Fitting a nanobody to catechol 2,3-dioxygenase

How does a binder grip a surface where greasy leucines alternate with charged arginines, and exposed backbone offers hydrogen bonds? That is the problem posed by a loop and its neighbouring strands on catechol 2,3-dioxygenase from Pseudomonadota. Every structure here, like every gain, loss or tie in binding, is a computational estimate rather than a measurement.

Target sequence: MFAHVQIGASDLRRMCVFYDRVLVHFGLERAAPLDAAGPAGIIWRVPARRWPQFVIGAPFDGGEATVGHGTQVSFLAAERPVVDAAWRAAMLNGGVDQGQPGLRLRYAPDFYAAYCLDPEGHKLCFVHTREVLG

Starting nanobody: QVQLVESGGRLVQTGGSLRLSCAASGDTSRIEFMGWFRQAPGKEREFVAAISSSGGITYYADSVAGRFTISRDNAKNTVALQMNSLKPEDTAIYYCAAEVPLGGDYVEQYWGQGTQVTVSS

A model of the two together, with the target as the first chain:
Amino acid sequence: MFAHVQIGASDLRRMCVFYDRVLVHFGLERAAPLDAAGPAGIIWRVPARRWPQFVIGAPFDGGEATVGHGTQVSFLAAERPVVDAAWRAAMLNGGVDQGQPGLRLRYAPDFYAAYCLDPEGHKLCFVHTREVLG
Amino acid sequence: QVQLVESGGRLVQTGGSLRLSCAASGDTSRIEFMGWFRQAPGKEREFVAAISSSGGITYYADSVAGRFTISRDNAKNTVALQMNSLKPEDTAIYYCAAEVPLGGDYVEQYWGQGTQVTVSS
């Protein structure tokens, strides 16, 4: 489906801490340290798999990272408690609540989701629904 | 605040029919969905059916599709569940639920006290 998703970041160390604590709940782990050979982002992916990737990095043109209004990245949870744990991890590591874990019947009868902003204001969703899993 | 009151649960025979009703009161103008969940002894609460405030969207669990019909009377802020061709597996406490958006992606869910439906062999 997606090969990767990348968002811009200004404080890579702060953002790296946040995403380490959140993305582990989705089986995503940070890849090798930043590559000194060129402008490489910080990458999370499933261990032993190169793709798909979630990537953060400074913009290539040297300008400041910005948040795209109306954008959202959603991570698919294997079960409802994973949604709860990821949201709690986000709250504990500099995220801002945008909707506590619970059902959202607007999208599906079993759409169990939570929403937050990351430390730089990018919107995230953590979601479990059998509609996507099977 | 929203208050939900279920009625209509009782003992019925396999193959029978039953109609449940749920009346909503309080701040009902903000309700986006109303519906029914059920919980059998020793099992998790499971989705049964839901209807949007407009009536244009309905959802049914696979286990009840074609047998149950959800309907809404917006003038009375009531939701009904018509249950036909009842099976012993339909035995459960049936809970009315309402979902109210609070702005952004926040929602609040309200639950009734439940009404017992028992389907005998």

Numbering runs sequentially along each chain, with no antibody scheme. Initially, binder E32 and D105 form salt bridges with target R106 and K123 respectively, while binder F33, F37, F47 and Y59 meet the target loop between L103 and P109. Each mutant is made from, and compared with, the reference: the best design so far.

Problem 1. Does binding get worse or better with F33M and Y106H?

Solution. Better, by prediction, and both mutations enter the reference. In CDR1, methionine rests against target L105 and R106, as phenylalanine does. In CDR3, histidine keeps contact with target Q98 and G99 but gives up tyrosine's hydrogen bonds to D97, which therefore seem dispensable. Binder F37 now reaches target L105, and binder Y59 bonds to the backbone of target Y107, so the benefit may come from better overall seating.

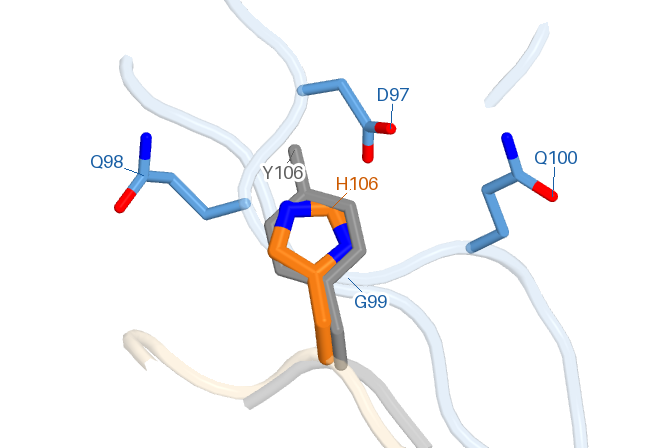
Y106H beside target D97, Q98, G99 and Q100, with the old side chain gray, the new one orange and target residues blue. Dashes in these pictures mark polar contacts in a single prediction; the discussion ignores those that don't recur across predictions.

Problem 2. What is the binding consequence of E99Q and D105E?

Solution. Greatly enhanced predicted binding; both CDR3 mutations are kept. Glutamine retains the hydrogen bond to the backbone of target L105 and adds one to L103, plausibly because an amide can donate to carbonyls where a carboxylate cannot. The longer binder E105 preserves aspartate's contacts, including the salt bridge, and also lies against target K123. Binder F47 gains contact with target L105. Neither mutation can claim the credit alone.

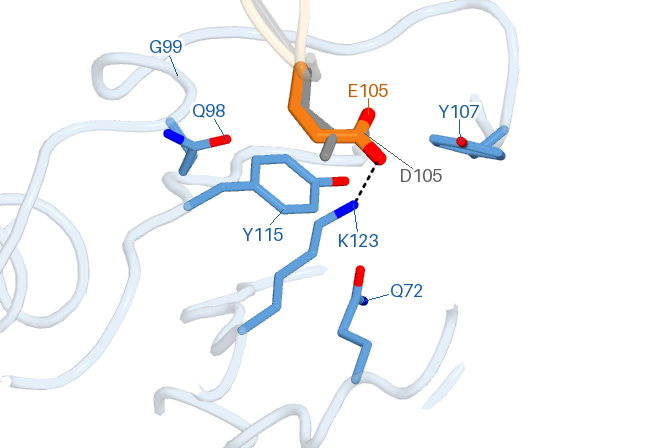
D105E with target Q98, Y115 and K123.

Problem 3. Do T58I and Y59W impair binding?

Solution. No, they improve modelled binding and are carried forward. In CDR2, tryptophan covers target Y107 as well as A108 and P109, and the backbone hydrogen bond shifts from target Y107 to L105. Binder position 58 makes no lasting contact either way. The broader ring is a plausible explanation, though it is not tested separately.

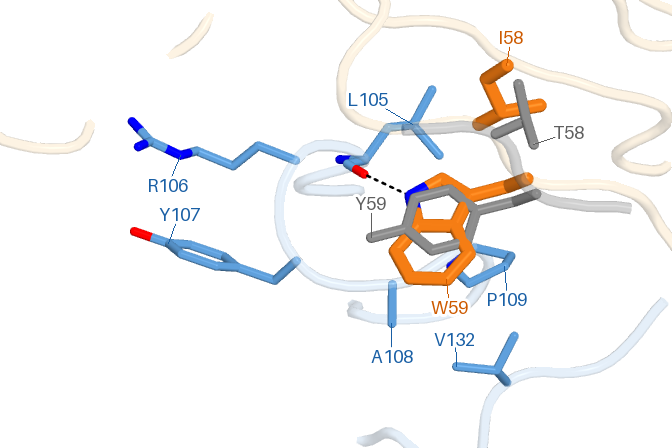
Y59W and T58I with target residues L105 through P109.

Problem 4. Is the G103R, G104Y mutant going to bind worse?

Solution. No, it is expected to bind better and becomes the reference. In CDR3, tyrosine leans on target Q98, which glycine only grazes. Binder position 103 stays without a stable partner, and binder H106 loses a backbone hydrogen bond to target Q98. Added packing may outweigh that loss, and replacing two glycines may stiffen the loop.

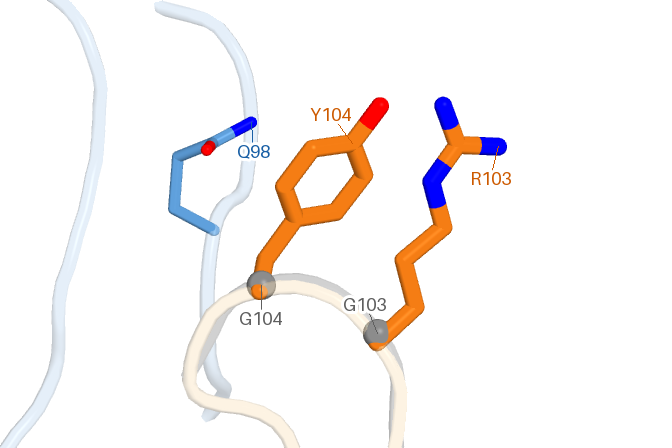
G104Y and G103R with target Q98.

Problem 5. Do A50G and Q99Y make binding worse or better?

Solution. Worse, according to the prediction, so the reference stands. Tyrosine still touches target L105 but lacks glutamine's hydrogen bonds to the target backbone at L103 and L105. Glycine in CDR2 removes alanine's faint contact with target L105, and binder F37 loses that leucine too. Bulk seems a poor substitute for a well-placed amide.

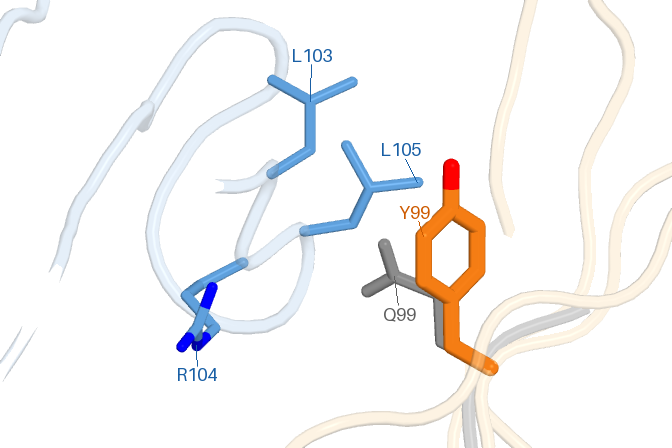
Q99Y with target L103, R104 and L105.

Problem 6. How would you summarise the effect of Y104F and V107L?

Solution. Essentially unaltered binding is predicted, and neither is adopted. Within CDR3, phenylalanine takes over tyrosine's contact with target Q98, and leucine takes over valine's with target R104. This suggests that the hydroxyl matters little and that a somewhat larger aliphatic group fits at binder position 107.

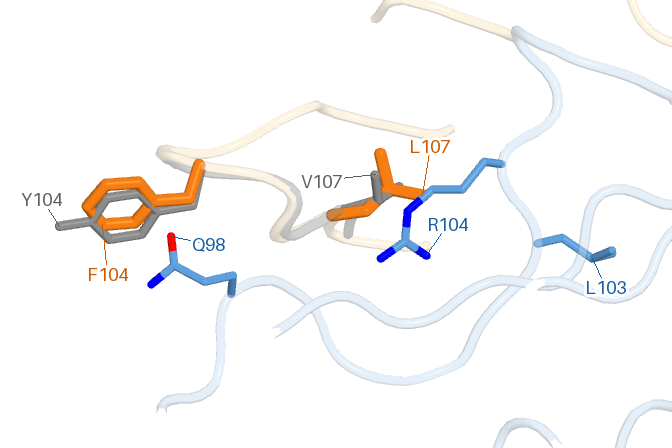
V107L and Y104F with target Q98, L103 and R104.

Problem 7. Do Y104K and E105I weaken binding?

Solution. Yes, computed binding is severely impaired, and both are discarded. No reliable arrangement of the complex emerges, so the new contacts are unknown. Isoleucine cannot reproduce glutamate's salt bridge to target K123, and lysine replaces the ring on target Q98 with a positive charge near an already basic site. Either could contribute.

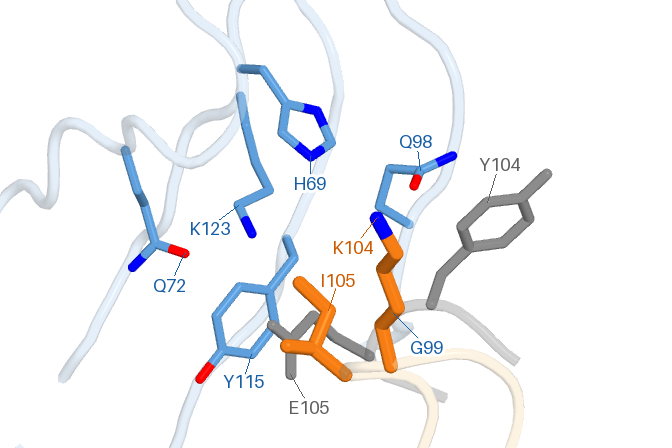
E105I and Y104K with target Q98, Y115 and K123.

Problem 8. Will the M33E, E105D mutant bind less well?

Solution. Yes, far less well in the model; the reference is unchanged. Binder E33 still touches target L105 and R106, but its neighbour E32 loses the salt bridge to R106, and binder F37 parts from target L105. Aspartate keeps its charge pairing with target K123 but loses the packing against it. Adjacent acids may disturb CDR1, compounding the shorter reach in CDR3.

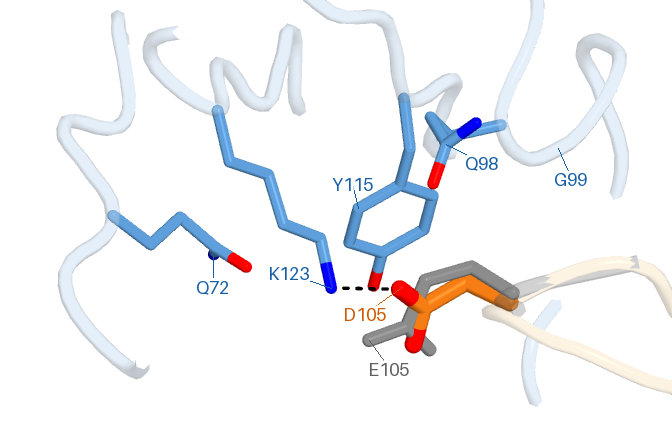
E105D with target Q98, Y115 and K123.

Problem 9. Is binding worse or better with Y104F and V107D?

Solution. Much worse, by prediction, and the mutant is set aside. Phenylalanine still meets target Q98, while aspartate trades valine's packing on target R104 for salt bridges to R104 and R106. Since Y104F is tolerated alongside V107L, the aspartate is implicated. Stripping water from a carboxylate may cost more here than the new bridges repay.

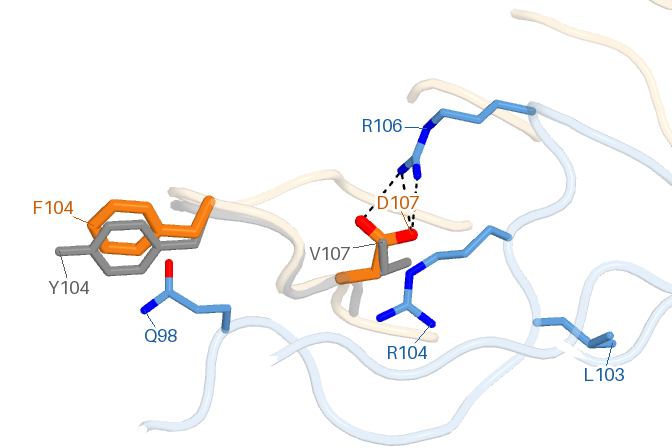
V107D and Y104F with target Q98, R104 and R106.

Problem 10. What do Y104G and H106S mean for binding?

Solution. Reduced predicted binding, so neither is retained. Glycine only brushes target Q98, and serine makes glancing contacts where histidine sits against target Q98 and G99. These small residues probably leave too little CDR3 surface against the strand.

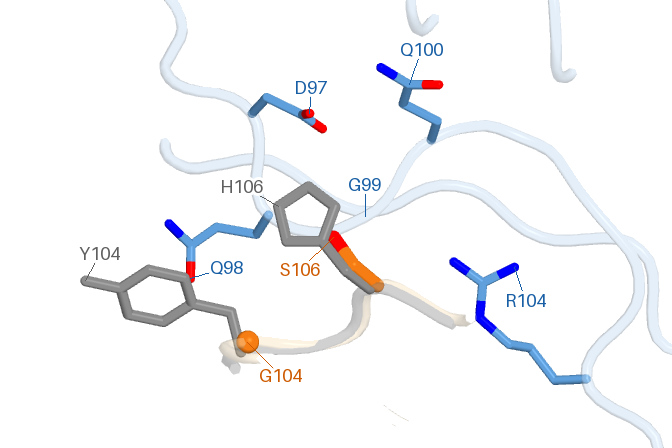
H106S and Y104G with target Q98, G99, Q100 and R104.

Problem 11. Is binding impaired by E32W and H106Y?

Solution. Yes, modelled binding falls sharply, and the reference holds. Tryptophan touches target R106 but cannot form glutamate's salt bridge. Tyrosine recovers its hydrogen bonds to target D97 and its wider packing, without rescuing the mutant. The missing charge is a likely cause, though tyrosine may share the blame, since it reverses part of the first gain.

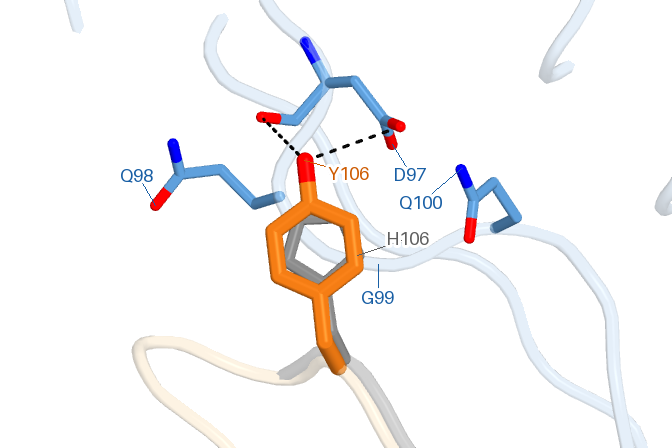
H106Y with target D97, Q98, G99 and Q100.

Problem 12. Is the E32T, A50F mutant going to bind worse?

Solution. Yes, it is expected to bind far worse and is dropped. Threonine loses both the packing and the salt bridge with target R106. Phenylalanine presses on target L105 more than alanine does, but binder F37 loses that leucine and binder W59 loses target Y107. The added ring may crowd its neighbours while CDR1 loses an anchor.

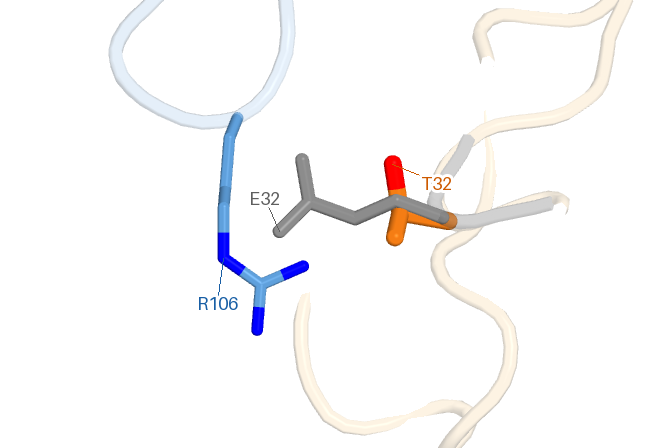
E32T with target R106.

Problem 13. Does binding get worse or better with E32D and E105I?

Solution. Far worse, as computed, leaving the reference in place. The binder cannot be positioned with confidence, so contacts offer no direct explanation. Both salt bridges are plausibly at risk: aspartate has less reach toward target R106, and isoleucine has no charge for target K123.

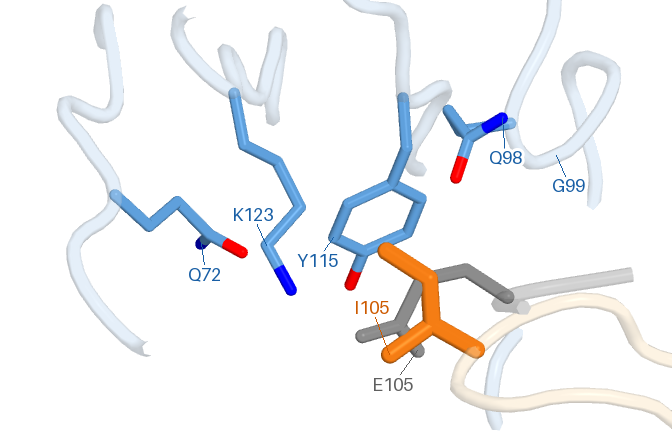
E105I with target Q98, Y115 and K123.

Problem 14. What is the binding consequence of M33N and H106W?

Solution. Greatly reduced predicted binding; neither mutation is kept. Again the modelled complex is too uncertain to read. Asparagine may be too short and polar to replace methionine against target L105 and R106, or tryptophan too large for histidine's place by target Q98 and G99.

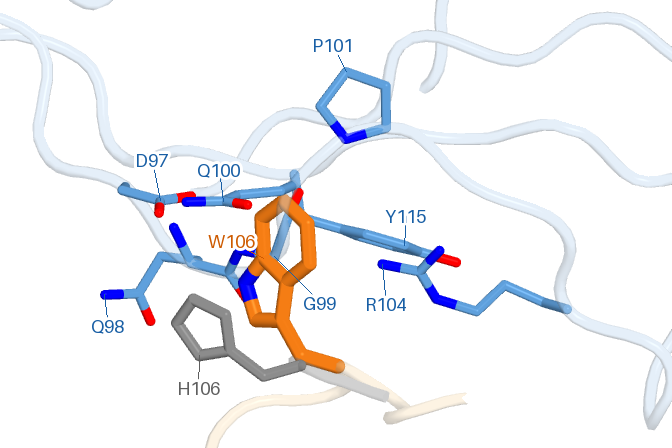
H106W laid onto the reference's pose, with target residues including D97 through P101.

Problem 15. Do I57H and Y104R impair binding?

Solution. Yes, predicted binding is impaired, and the reference stays. In CDR2, histidine loses isoleucine's light touch on target R106. The new arginine contacts target Q98 as tyrosine does, so the contacts explain little. Extra positive charge may be unwelcome near this basic surface.

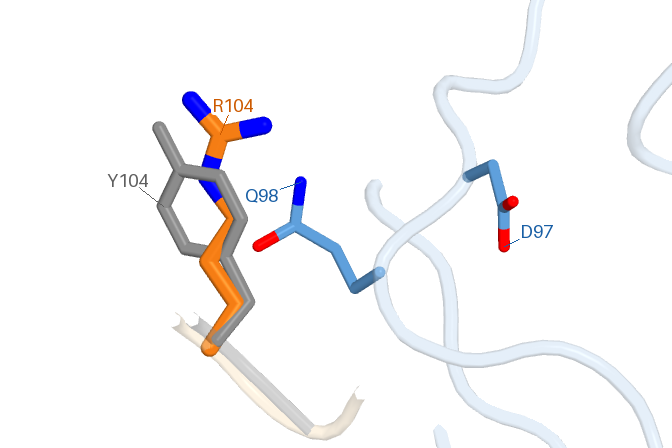
Y104R with target D97 and Q98.

The best design overall is the mutant from Problem 4, carrying F33M, T58I, Y59W, E99Q, G103R, G104Y, D105E and Y106H. Its interface is modelled with confidence, and it is predicted to bind far better than the starting nanobody.

Final sequence: QVQLVESGGRLVQTGGSLRLSCAASGDTSRIEMMGWFRQAPGKEREFVAAISSSGGIIWYADSVAGRFTISRDNAKNTVALQMNSLKPEDTAIYYCAAQVPLRYEHVEQYWGQGTQVTVSS

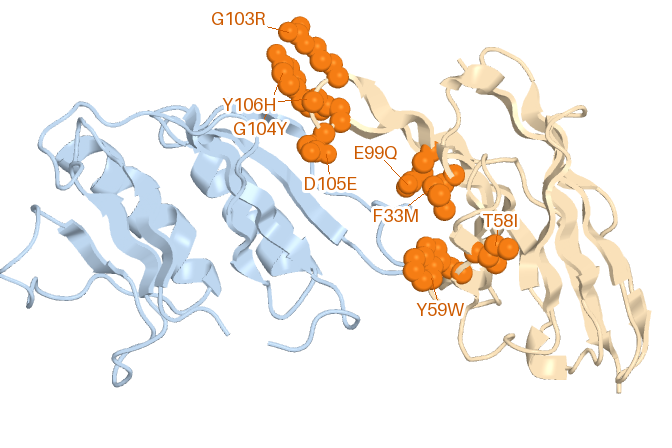
The whole final complex, with the target pale blue, the binder pale orange and side chains that differ from the start as orange spheres.

For this target, the predictions favor glutamates at binder positions 32 and 105, paired with target R106 and K123, and a glutamine at 99 to bond with the backbone of target L103 and L105. They favor nonpolar packing around that loop from binder M33, framework F37 and F47, and W59. In CDR3, they favor an aromatic ring at 104 and histidine at 106 against target Q98, with valine or leucine at 107 against target R104.

Because mutations come in pairs, most single-position preferences remain inferences. The predictions argue against removing or shortening either glutamate, placing polar residues at binder position 33 or bulk at 50, and shrinking 104 and 106 together. They also warn against adding an acid wherever an arginine is near: at binder position 107, hydrophobic packing is favored even over new salt bridges.